How can a small protein grip a surface where arginines crowd around exposed hydrophobic side chains? Charged groups must give up water to meet a partner, while hydrocarbon seeks cover. That was the problem posed by this site on a cupin domain-containing protein from Alphaproteobacteria.

The target sequence: MARTMRRGEARVLDLPGRIATEVASAATGASSSTVRLVEIAPGTTSRGPHLHDGFEEVIHVLEGTGVLRTDGGDHPLAPGDTALVPSGERHQTVNTGDVTLALFCVFPVADIRPGTREFESWDSA

The starting binder, of 64 residues: NPLIDEIEEALKKVKTVSQLRALAEKAEKAIKAISKSDDPNRDLYLEEAYDLLDEIQTRAVAGN

Computed backbone of the complex, before any changes:
């Protein structure tokens, strides 16, 4: 049965370097999707590189500017852009602008924890 | 993570809503402490702690 979620009802995770509002996941009754609105303040760099083993991530830019940093180089992000991050590719979204970088992030799994790996730095294994 | 482990073990023994509310407060404090840590697994522990807080609050609302 179709369900709607008001933005104010979604749980908010206040994570280092970003705020993640989880608008869809197993917690909201999804079986195969996670959707997070991710907001990164200007000058924020406290989240390191990370990857998702076993699933991809689609990142759509709602507001602001930045880069998608990868092992293969930086990819510019601007409003309306969409990035696809393949399974296993280390990446970091960096706010390079002076306003909030707002991202709409989609994962084709209902729980992203089992496959997510965090690194302290780009030099970590 | 010892903070998360402690709350998980206590949650197995909870019998009252008052105990659930005390555990929710403890989970919130754990989130703040983990957020300030240098632990390489910090972000993953925060995800675990937020899931645990959500479970505690859901049980407290259900009147158990």
């Amino acid at each position: 049965m179709a369900r709607t979620m008001r933005r104010g009802e979604a749980r908010v995770l206040d994570l280092p370097g970003r705020i993640a509002t989880e608008v869809a996941s197993a917690a909201t009754g999804a079986s195969s999707s996670t959707v997070r609105l991710v907001e990164i303040a200007p000058g924020t760099t406290s989240r390191g590189p990370h990857l998702h083993d076993g699933f991809e991530e689609v990142i759509h830019v709602l507001e602001g500017t930045g880069v998608l940093r990868t092992d293969g180089g930086d990819h510019p992000l601007a409003p309306g852009d969409t990035a696809l991050v393949p399974s296993g590719e280390r990446h970091q979204t960096v706010n390079t602008g002076d306003v909030t970088l707002a991202l709409f992030c989609v994962f084709p799994v209902a729980d992203i924890r089992p496959g997510t790996r965090e690194f302290e730095s780009w030099d970590s294994a | 993570n010892p903070l998360i482990d402690e709350i998980e073990e206590a949650l197995k023994k909870v019998k009252t809503v008052s105990q659930l509310r005390a555990l929710a407060e403890k989970a919130e404090k754990a989130i703040k402490a983990i957020s300030k840590s240098d632990d390489p697994n910090r972000d993953l522990y925060l995800e675990e702690a937020y899931d645990l807080l959500d479970e505690i609050q859901t049980r407290a609302v259900a009147g158990n």

The binder faced the site with its third helix, and each mutant was built from the best design so far, the incumbent. Every structure and outcome here was computed, and none was measured.

## Mutant 1: positions 42 and 51

The first mutant changed arginine 42 to tryptophan and aspartate 51 to serine. Arg42 had touched the target's Pro16 and hydrogen-bonded to its Ser46 backbone; Asp51 had formed salt bridges with target Arg11 and Arg113. With these replacements, predicted binding appeared greatly diminished. No reliable complex emerged, so neither could be blamed individually.

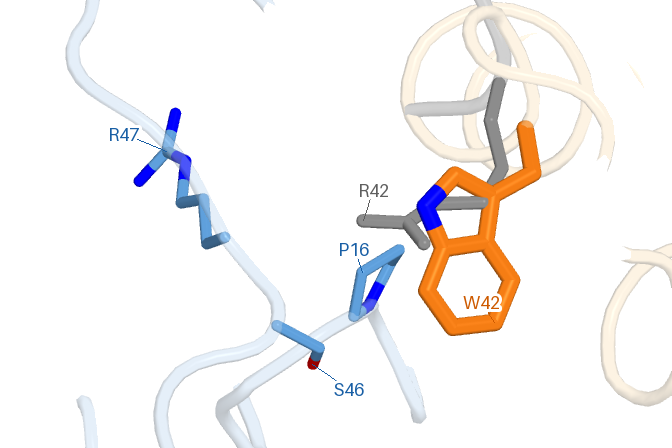
Arginine 42 to tryptophan near target Pro16, Ser46 and Arg47, with the old side chain gray, the new one orange and target residues blue. Throughout, dashed lines are the polar contacts of just the one model drawn; the text counts only contacts that most of the models share.

## Mutant 2: position 54

Next came aspartate 54 to tyrosine, where the aspartate had only grazed the target's Arg11. Once this was applied, computed binding went up, and the mutant became the incumbent. Tyr54 rested on target Ala27 and hydrogen-bonded to its backbone, probably reaching surface that the short aspartate could not.

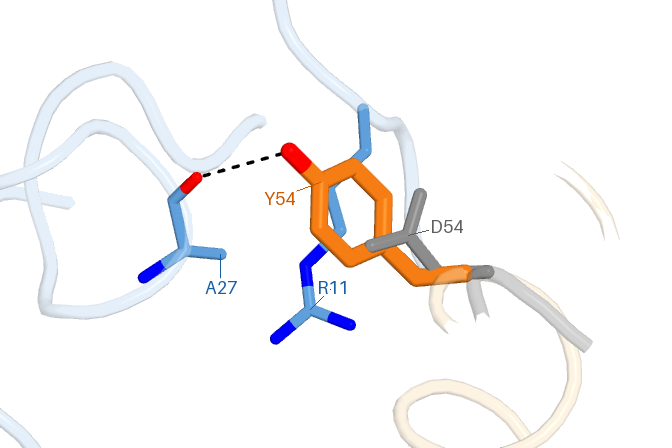
Aspartate 54 to tyrosine, with target Arg11 and Ala27.

## Mutant 3: positions 44 and 54

Leucine 44 to isoleucine accompanied tyrosine 54 to lysine. Leu44 had lain against the target's Thr116 and Glu118, and Tyr54 against its Ala27. Relative to the incumbent, the pair was predicted to be severely detrimental. The binder found no convincing placement; lysine near target Arg11 may have been repelled, though isoleucine could also have contributed.

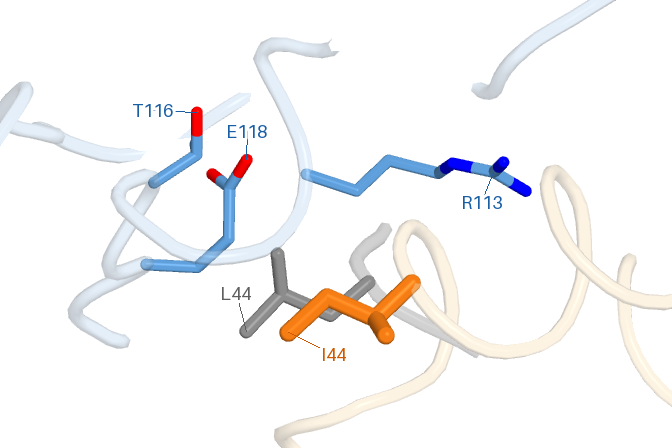
Leucine 44 to isoleucine, with target Arg113, Thr116 and Glu118.

## Mutant 4: position 60

Alanine 60 to valine altered a residue without lasting target contact. In its presence, modelled binding appeared unaffected, and the incumbent stayed. Valine also remained clear of the target, which presumably explained the indifference.

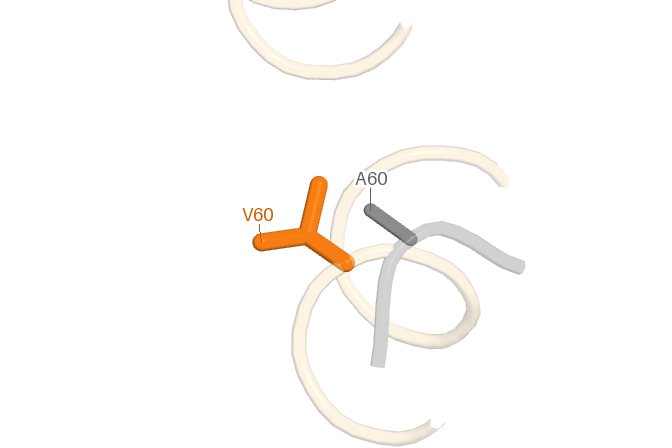
Alanine 60 to valine, with no target residue near enough to draw.

## Mutant 5: position 54

Tyrosine 54 to methionine exchanged the ring on target Ala27 for a flexible chain. Predicted binding stayed roughly flat, so tyrosine remained. Met54 nestled against the target's Arg11 and Ala27 without the hydrogen bond, suggesting that a large, uncharged side chain could suffice.

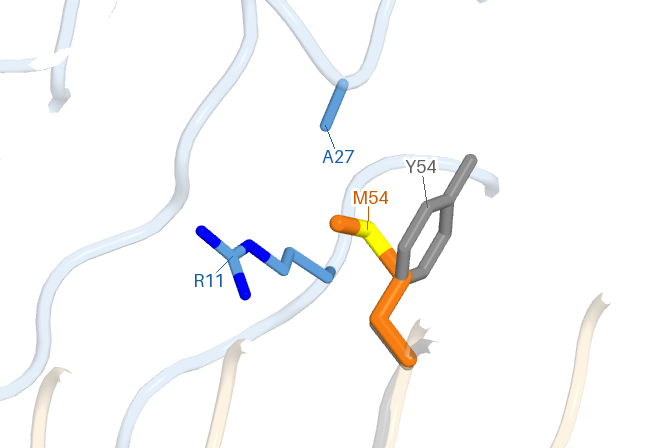
Tyrosine 54 to methionine, with target Arg11 and Ala27.

## Mutant 6: positions 44 and 48

Here leucine 44 to methionine joined glutamate 48 to glutamine. The leucine had covered target Thr116 and Glu118, and the glutamate had paired with target Arg113. The combination was computed to be detrimental. Met44 held no steady contact and Gln48 only brushed Arg113, so lost packing, lost charge or both might have been responsible.

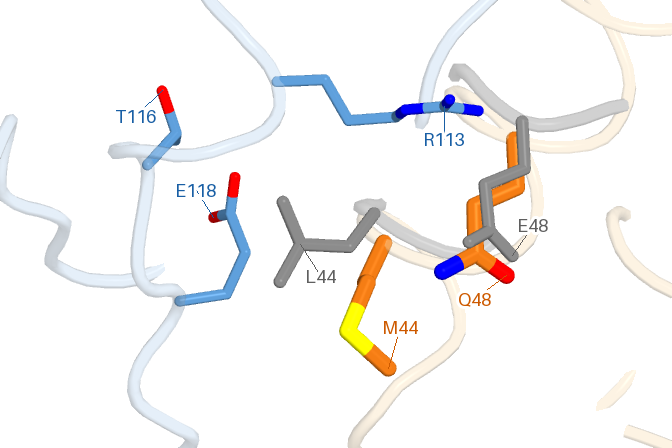
Leucine 44 to methionine and glutamate 48 to glutamine, with target Arg113, Thr116 and Glu118.

## Mutant 7: positions 48 and 54

Glutamate 48 to methionine and tyrosine 54 to aspartate replaced the partners of target Arg113 and Ala27, respectively. With both present, predicted binding appeared diminished. The new residues scarcely reached the target, and the binder's Leu44 slipped off it. Undoing the earlier gain at position 54 plausibly accounted for much of this.

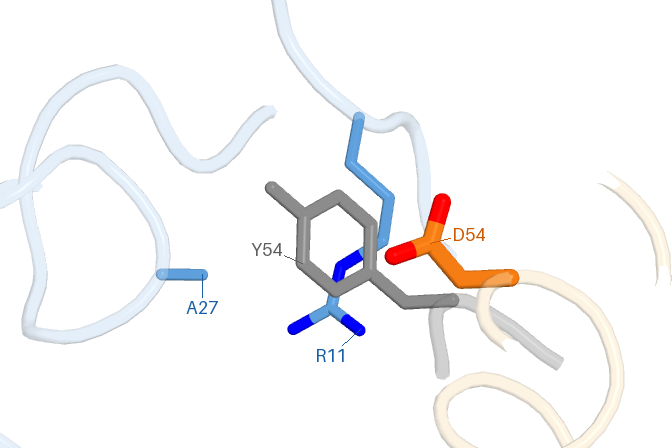
Tyrosine 54 to aspartate, with target Arg11 and Ala27.

## Mutant 8: positions 48 and 51

This mutant combined glutamate 48 to isoleucine with aspartate 51 to glutamate. Both old acids had paired with target Arg113, and Asp51 also with Arg11. Computed binding stayed about level, and neither replacement was kept. Ile48 and Leu44 lacked steady target contacts, but Glu51 bridged to Arg113, and Tyr54 gained a hydrogen bond to the target's Val12 backbone. An acid at 48 thus seemed dispensable, at least in this setting.

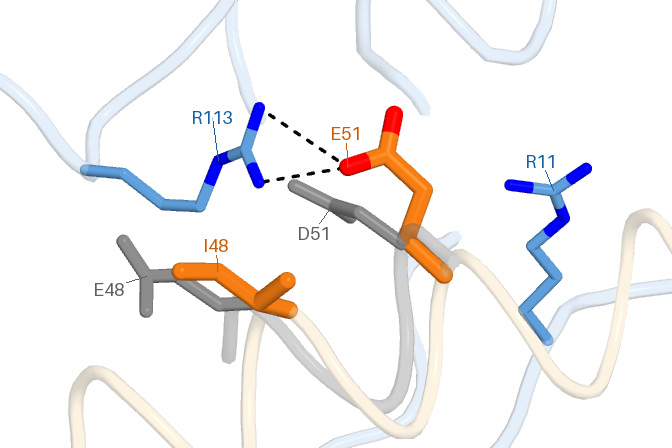
Aspartate 51 to glutamate and glutamate 48 to isoleucine, with target Arg11 and Arg113.

## Mutant 9: positions 47 and 50

Glutamate 47 to glutamine came with tyrosine 50 to aspartate. Glu47 had paired with the target's Arg36, while Tyr50 had covered its Leu13 and Leu15 and hydrogen-bonded to its Asp14 backbone. The pair was predicted to be highly detrimental, leaving no credible complex. Neutralizing a salt bridge and putting charge against leucines could each have been costly.

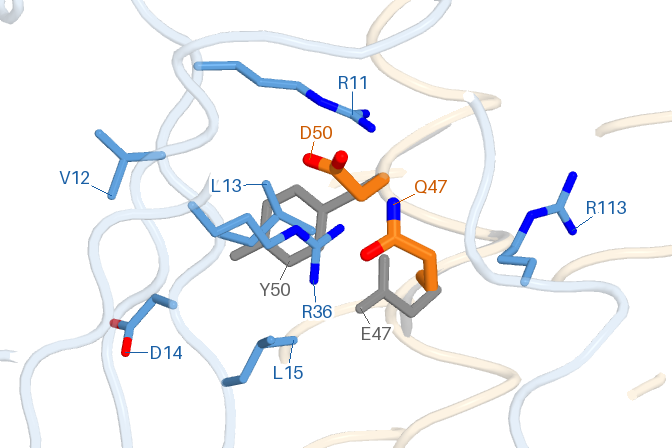
Tyrosine 50 to aspartate and glutamate 47 to glutamine, overlaid on the earlier pose, with target Arg11 through Leu15, Arg36 and Arg113.

## Mutant 10: position 44

Leucine 44 to lysine revisited the contact with target Thr116 and Glu118. In its presence, modelled binding appeared weakened. Lys44 made no lasting contact despite the nearby acid, and the binder's Glu48 stopped packing against target Arg113. Leucine's compact, nonpolar shape probably suited this patch better.

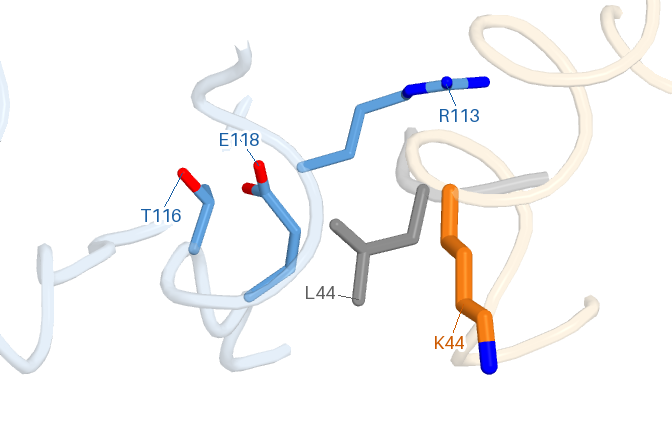
Leucine 44 to lysine, with target Arg113, Thr116 and Glu118.

## Mutant 11: positions 43 and 51

The replacements were aspartate 43 to glutamate and aspartate 51 to threonine. Asp43 had bridged to the target's Arg18 and Arg47, and Asp51 to its Arg11 and Arg113. When both were applied, predicted binding went down. Glu43 kept Arg18 but lost Arg47, Thr51 hydrogen-bonded to Arg113, and Leu44 lost its packing. The longer acid may have fitted poorly, but it was never tested alone.

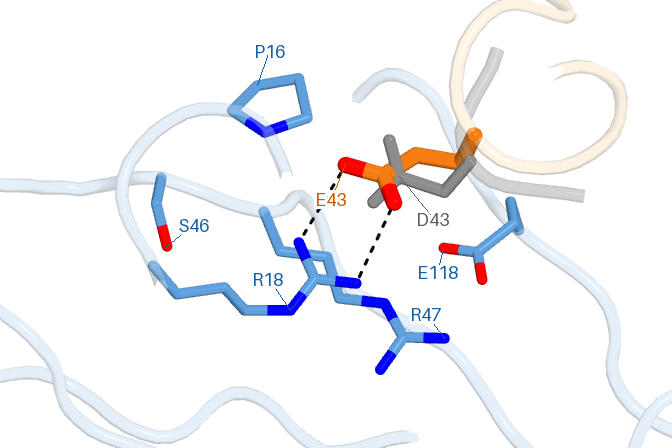
Aspartate 43 to glutamate, with target Pro16, Arg18, Ser46, Arg47 and Glu118.

## Mutant 12: positions 40 and 51

Proline 40 to valine was paired with aspartate 51 to glutamate. The proline, in a binder loop, had skimmed target Glu118 and Glu120; the aspartate had engaged target Arg11 and Arg113. The pair was computed to be beneficial and became the incumbent. Val40 settled against target Glu118, Phe119 and Glu120, Glu51 bridged to Arg11, and Tyr54 hydrogen-bonded to the target's Val12 backbone. Better loop packing was a plausible cause, although valine's contribution was not isolated.

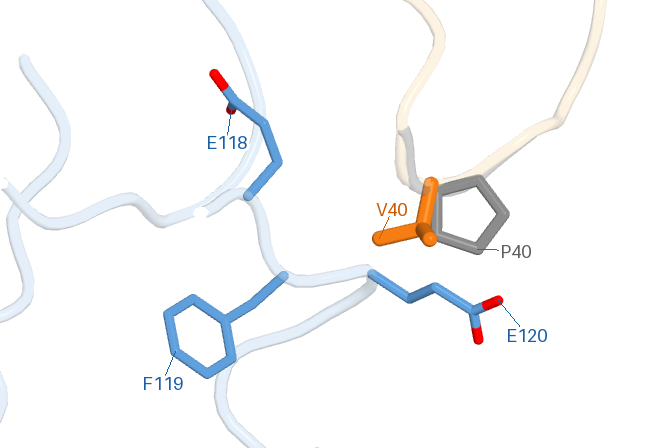
Proline 40 to valine, with target Glu118, Phe119 and Glu120.

## Mutant 13: positions 55 and 58

Farther along the helix came glutamate 55 to asparagine and threonine 58 to glutamate. Glu55 had barely reached target Arg11, and Thr58 had no steady partner. With these replacements, predicted binding appeared enhanced, and both were carried forward. Asn55 hydrogen-bonded to Arg11 and Glu58 formed a salt bridge with it, while Glu51 now paired with target Arg113. Moving the acid one turn apparently served that arginine better.

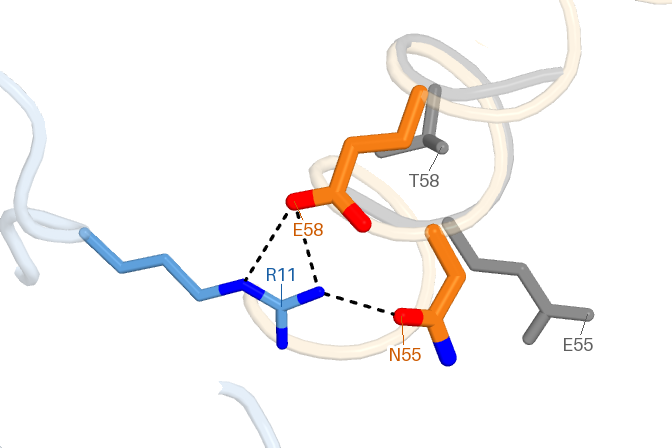
Glutamate 55 to asparagine and threonine 58 to glutamate, with target Arg11.

## Mutant 14: positions 51 and 58

Glutamate 51 to arginine and glutamate 58 to histidine replaced the acids facing target Arg113 and Arg11. Computed binding went down. Arg51 brought its positive charge against Arg113, and His58 found no stable partner, so repulsion and lost salt bridges were both likely contributors.

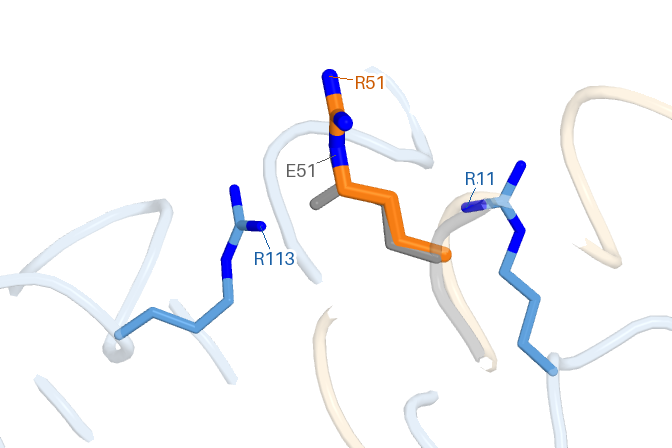
Glutamate 51 to arginine, with target Arg11 and Arg113.

## Mutant 15: position 50

Tyrosine 50 to arginine changed the residue lying across the target's Leu13, Asp14 and Leu15. This was predicted to be severely detrimental. No dependable arrangement remained, suggesting, as the aspartate mutant had, that this leucine patch needed uncharged cover.

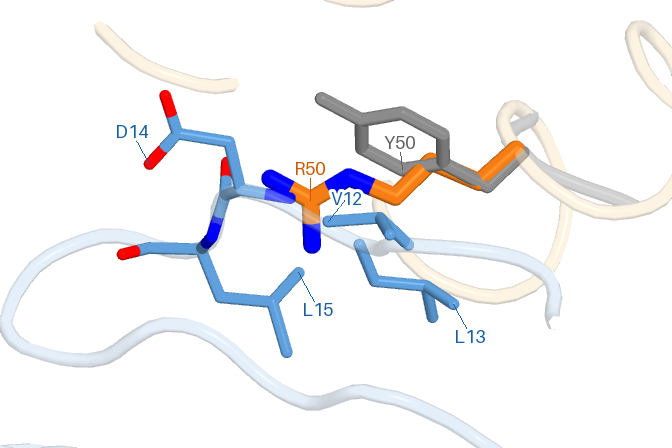
Tyrosine 50 to arginine, overlaid on the earlier pose, with target Val12 through Leu15.

## Mutant 16: position 51

Glutamate 51 to methionine replaced a salt-bridge partner of target Arg113. In its presence, modelled binding appeared essentially unaffected, and glutamate was retained. Met51 leaned against the same arginine, so packing could apparently substitute for charge pairing here.

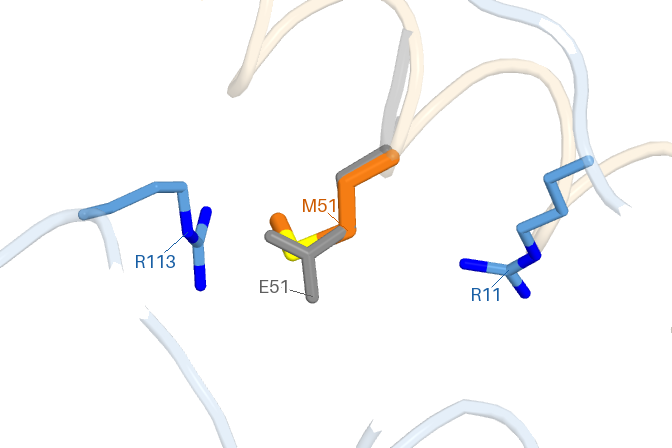
Glutamate 51 to methionine, with target Arg11 and Arg113.

## Mutant 17: position 54

Tyrosine 54 to alanine trimmed a side chain that now lay on target Arg11 and Val12 and hydrogen-bonded to the latter's backbone. Predicted binding fell sharply. Ala54 hardly touched Arg11, the binder's Asn55 and Glu58 lost that arginine, and Tyr50 left target Leu15. Bulk at 54 seemed to support the neighboring contacts too.

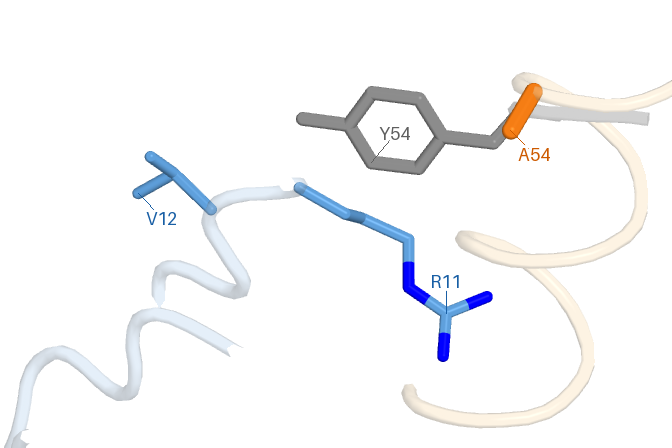
Tyrosine 54 to alanine, with target Arg11 and Val12.

## Mutant 18: positions 46 and 50

Leucine 46 to methionine accompanied tyrosine 50 to isoleucine. Leu46 had touched target Leu15 and Pro16, and Tyr50 the stretch from Leu13 to Leu15. The pair was computed to be about neutral and was not kept. Met46 preserved leucine's contacts, while Ile50 reached only Leu13. The binder's Glu47 gained packing on both target leucines, perhaps compensating.

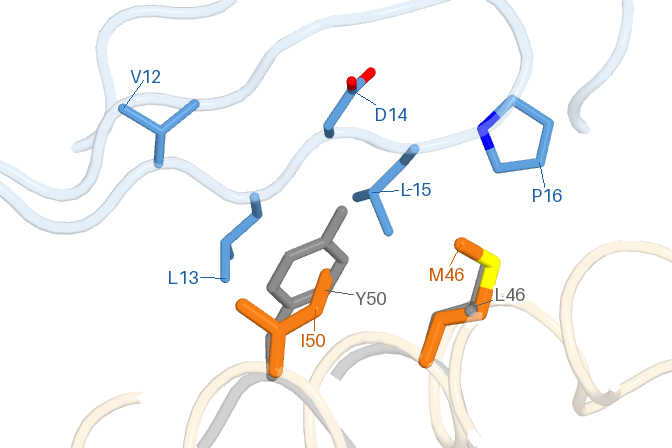
Tyrosine 50 to isoleucine and leucine 46 to methionine, with target Val12 through Pro16.

## Mutant 19: positions 50 and 58

Tyrosine 50 to phenylalanine came with glutamate 58 to tyrosine. The old residues had engaged the target's Leu13 to Leu15 stretch and its Arg11, respectively. With both present, predicted binding appeared diminished. Phe50 kept the packing but lost the hydrogen bond to the Asp14 backbone, and Tyr58 made no steady contact. Since isoleucine had been tolerated without that bond, the missing salt bridge seemed the likelier cause.

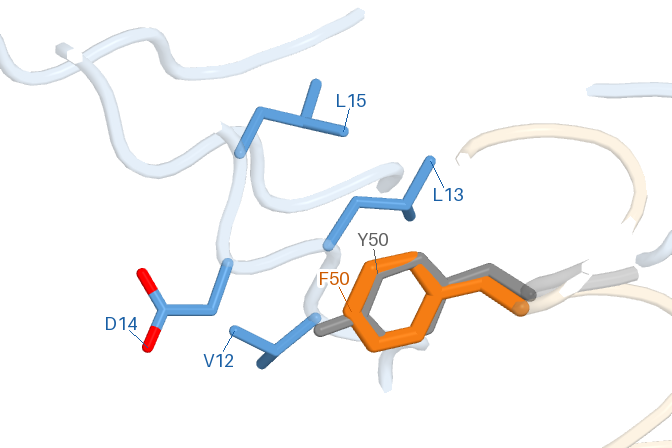
Tyrosine 50 to phenylalanine, with target Val12 through Leu15.

## What the target wanted

The best design was mutant 13, carrying Val40, Glu51, Tyr54, Asn55 and Glu58. Its interface was modelled with confidence, and its predicted binding far exceeded that of the starting binder.

Its sequence: NPLIDEIEEALKKVKTVSQLRALAEKAEKAIKAISKSDDVNRDLYLEEAYELLYNIQERAVAGN

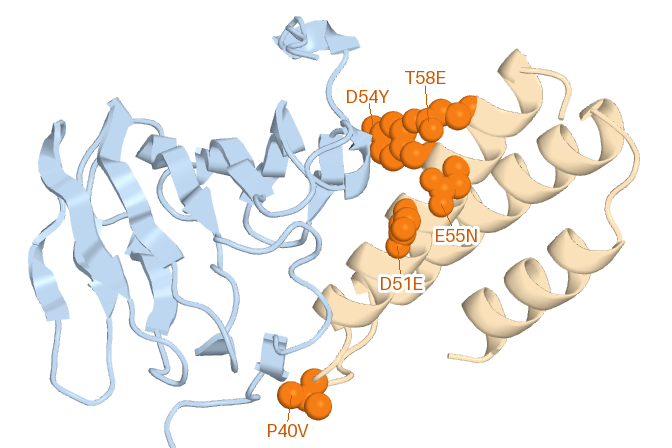
The final complex, with the target pale blue, the binder pale orange and side chains differing from the start as orange spheres.

The predictions favored a large, uncharged core: tyrosine or another hydrophobic residue at binder position 50 over the target's Leu13 and Leu15, and tyrosine or methionine at 54 beside its Arg11. Leucine or methionine at 46 covered target Leu15 and Pro16, while Val40 and Leu44 packed around target Glu118.

Around that core, the favored design met the target's arginines with polar partners: Asp43 for Arg18, Glu47 for Arg36, and Asn55 with Glu58 for Arg11, although these positions were only changed in pairs. Position 51, facing target Arg113, accepted glutamate or methionine. The predictions argued against charge at 50, small side chains at 54 and lysine at 44 and, less directly, against removing the acid at 58 or placing positive charge beside the target's arginines.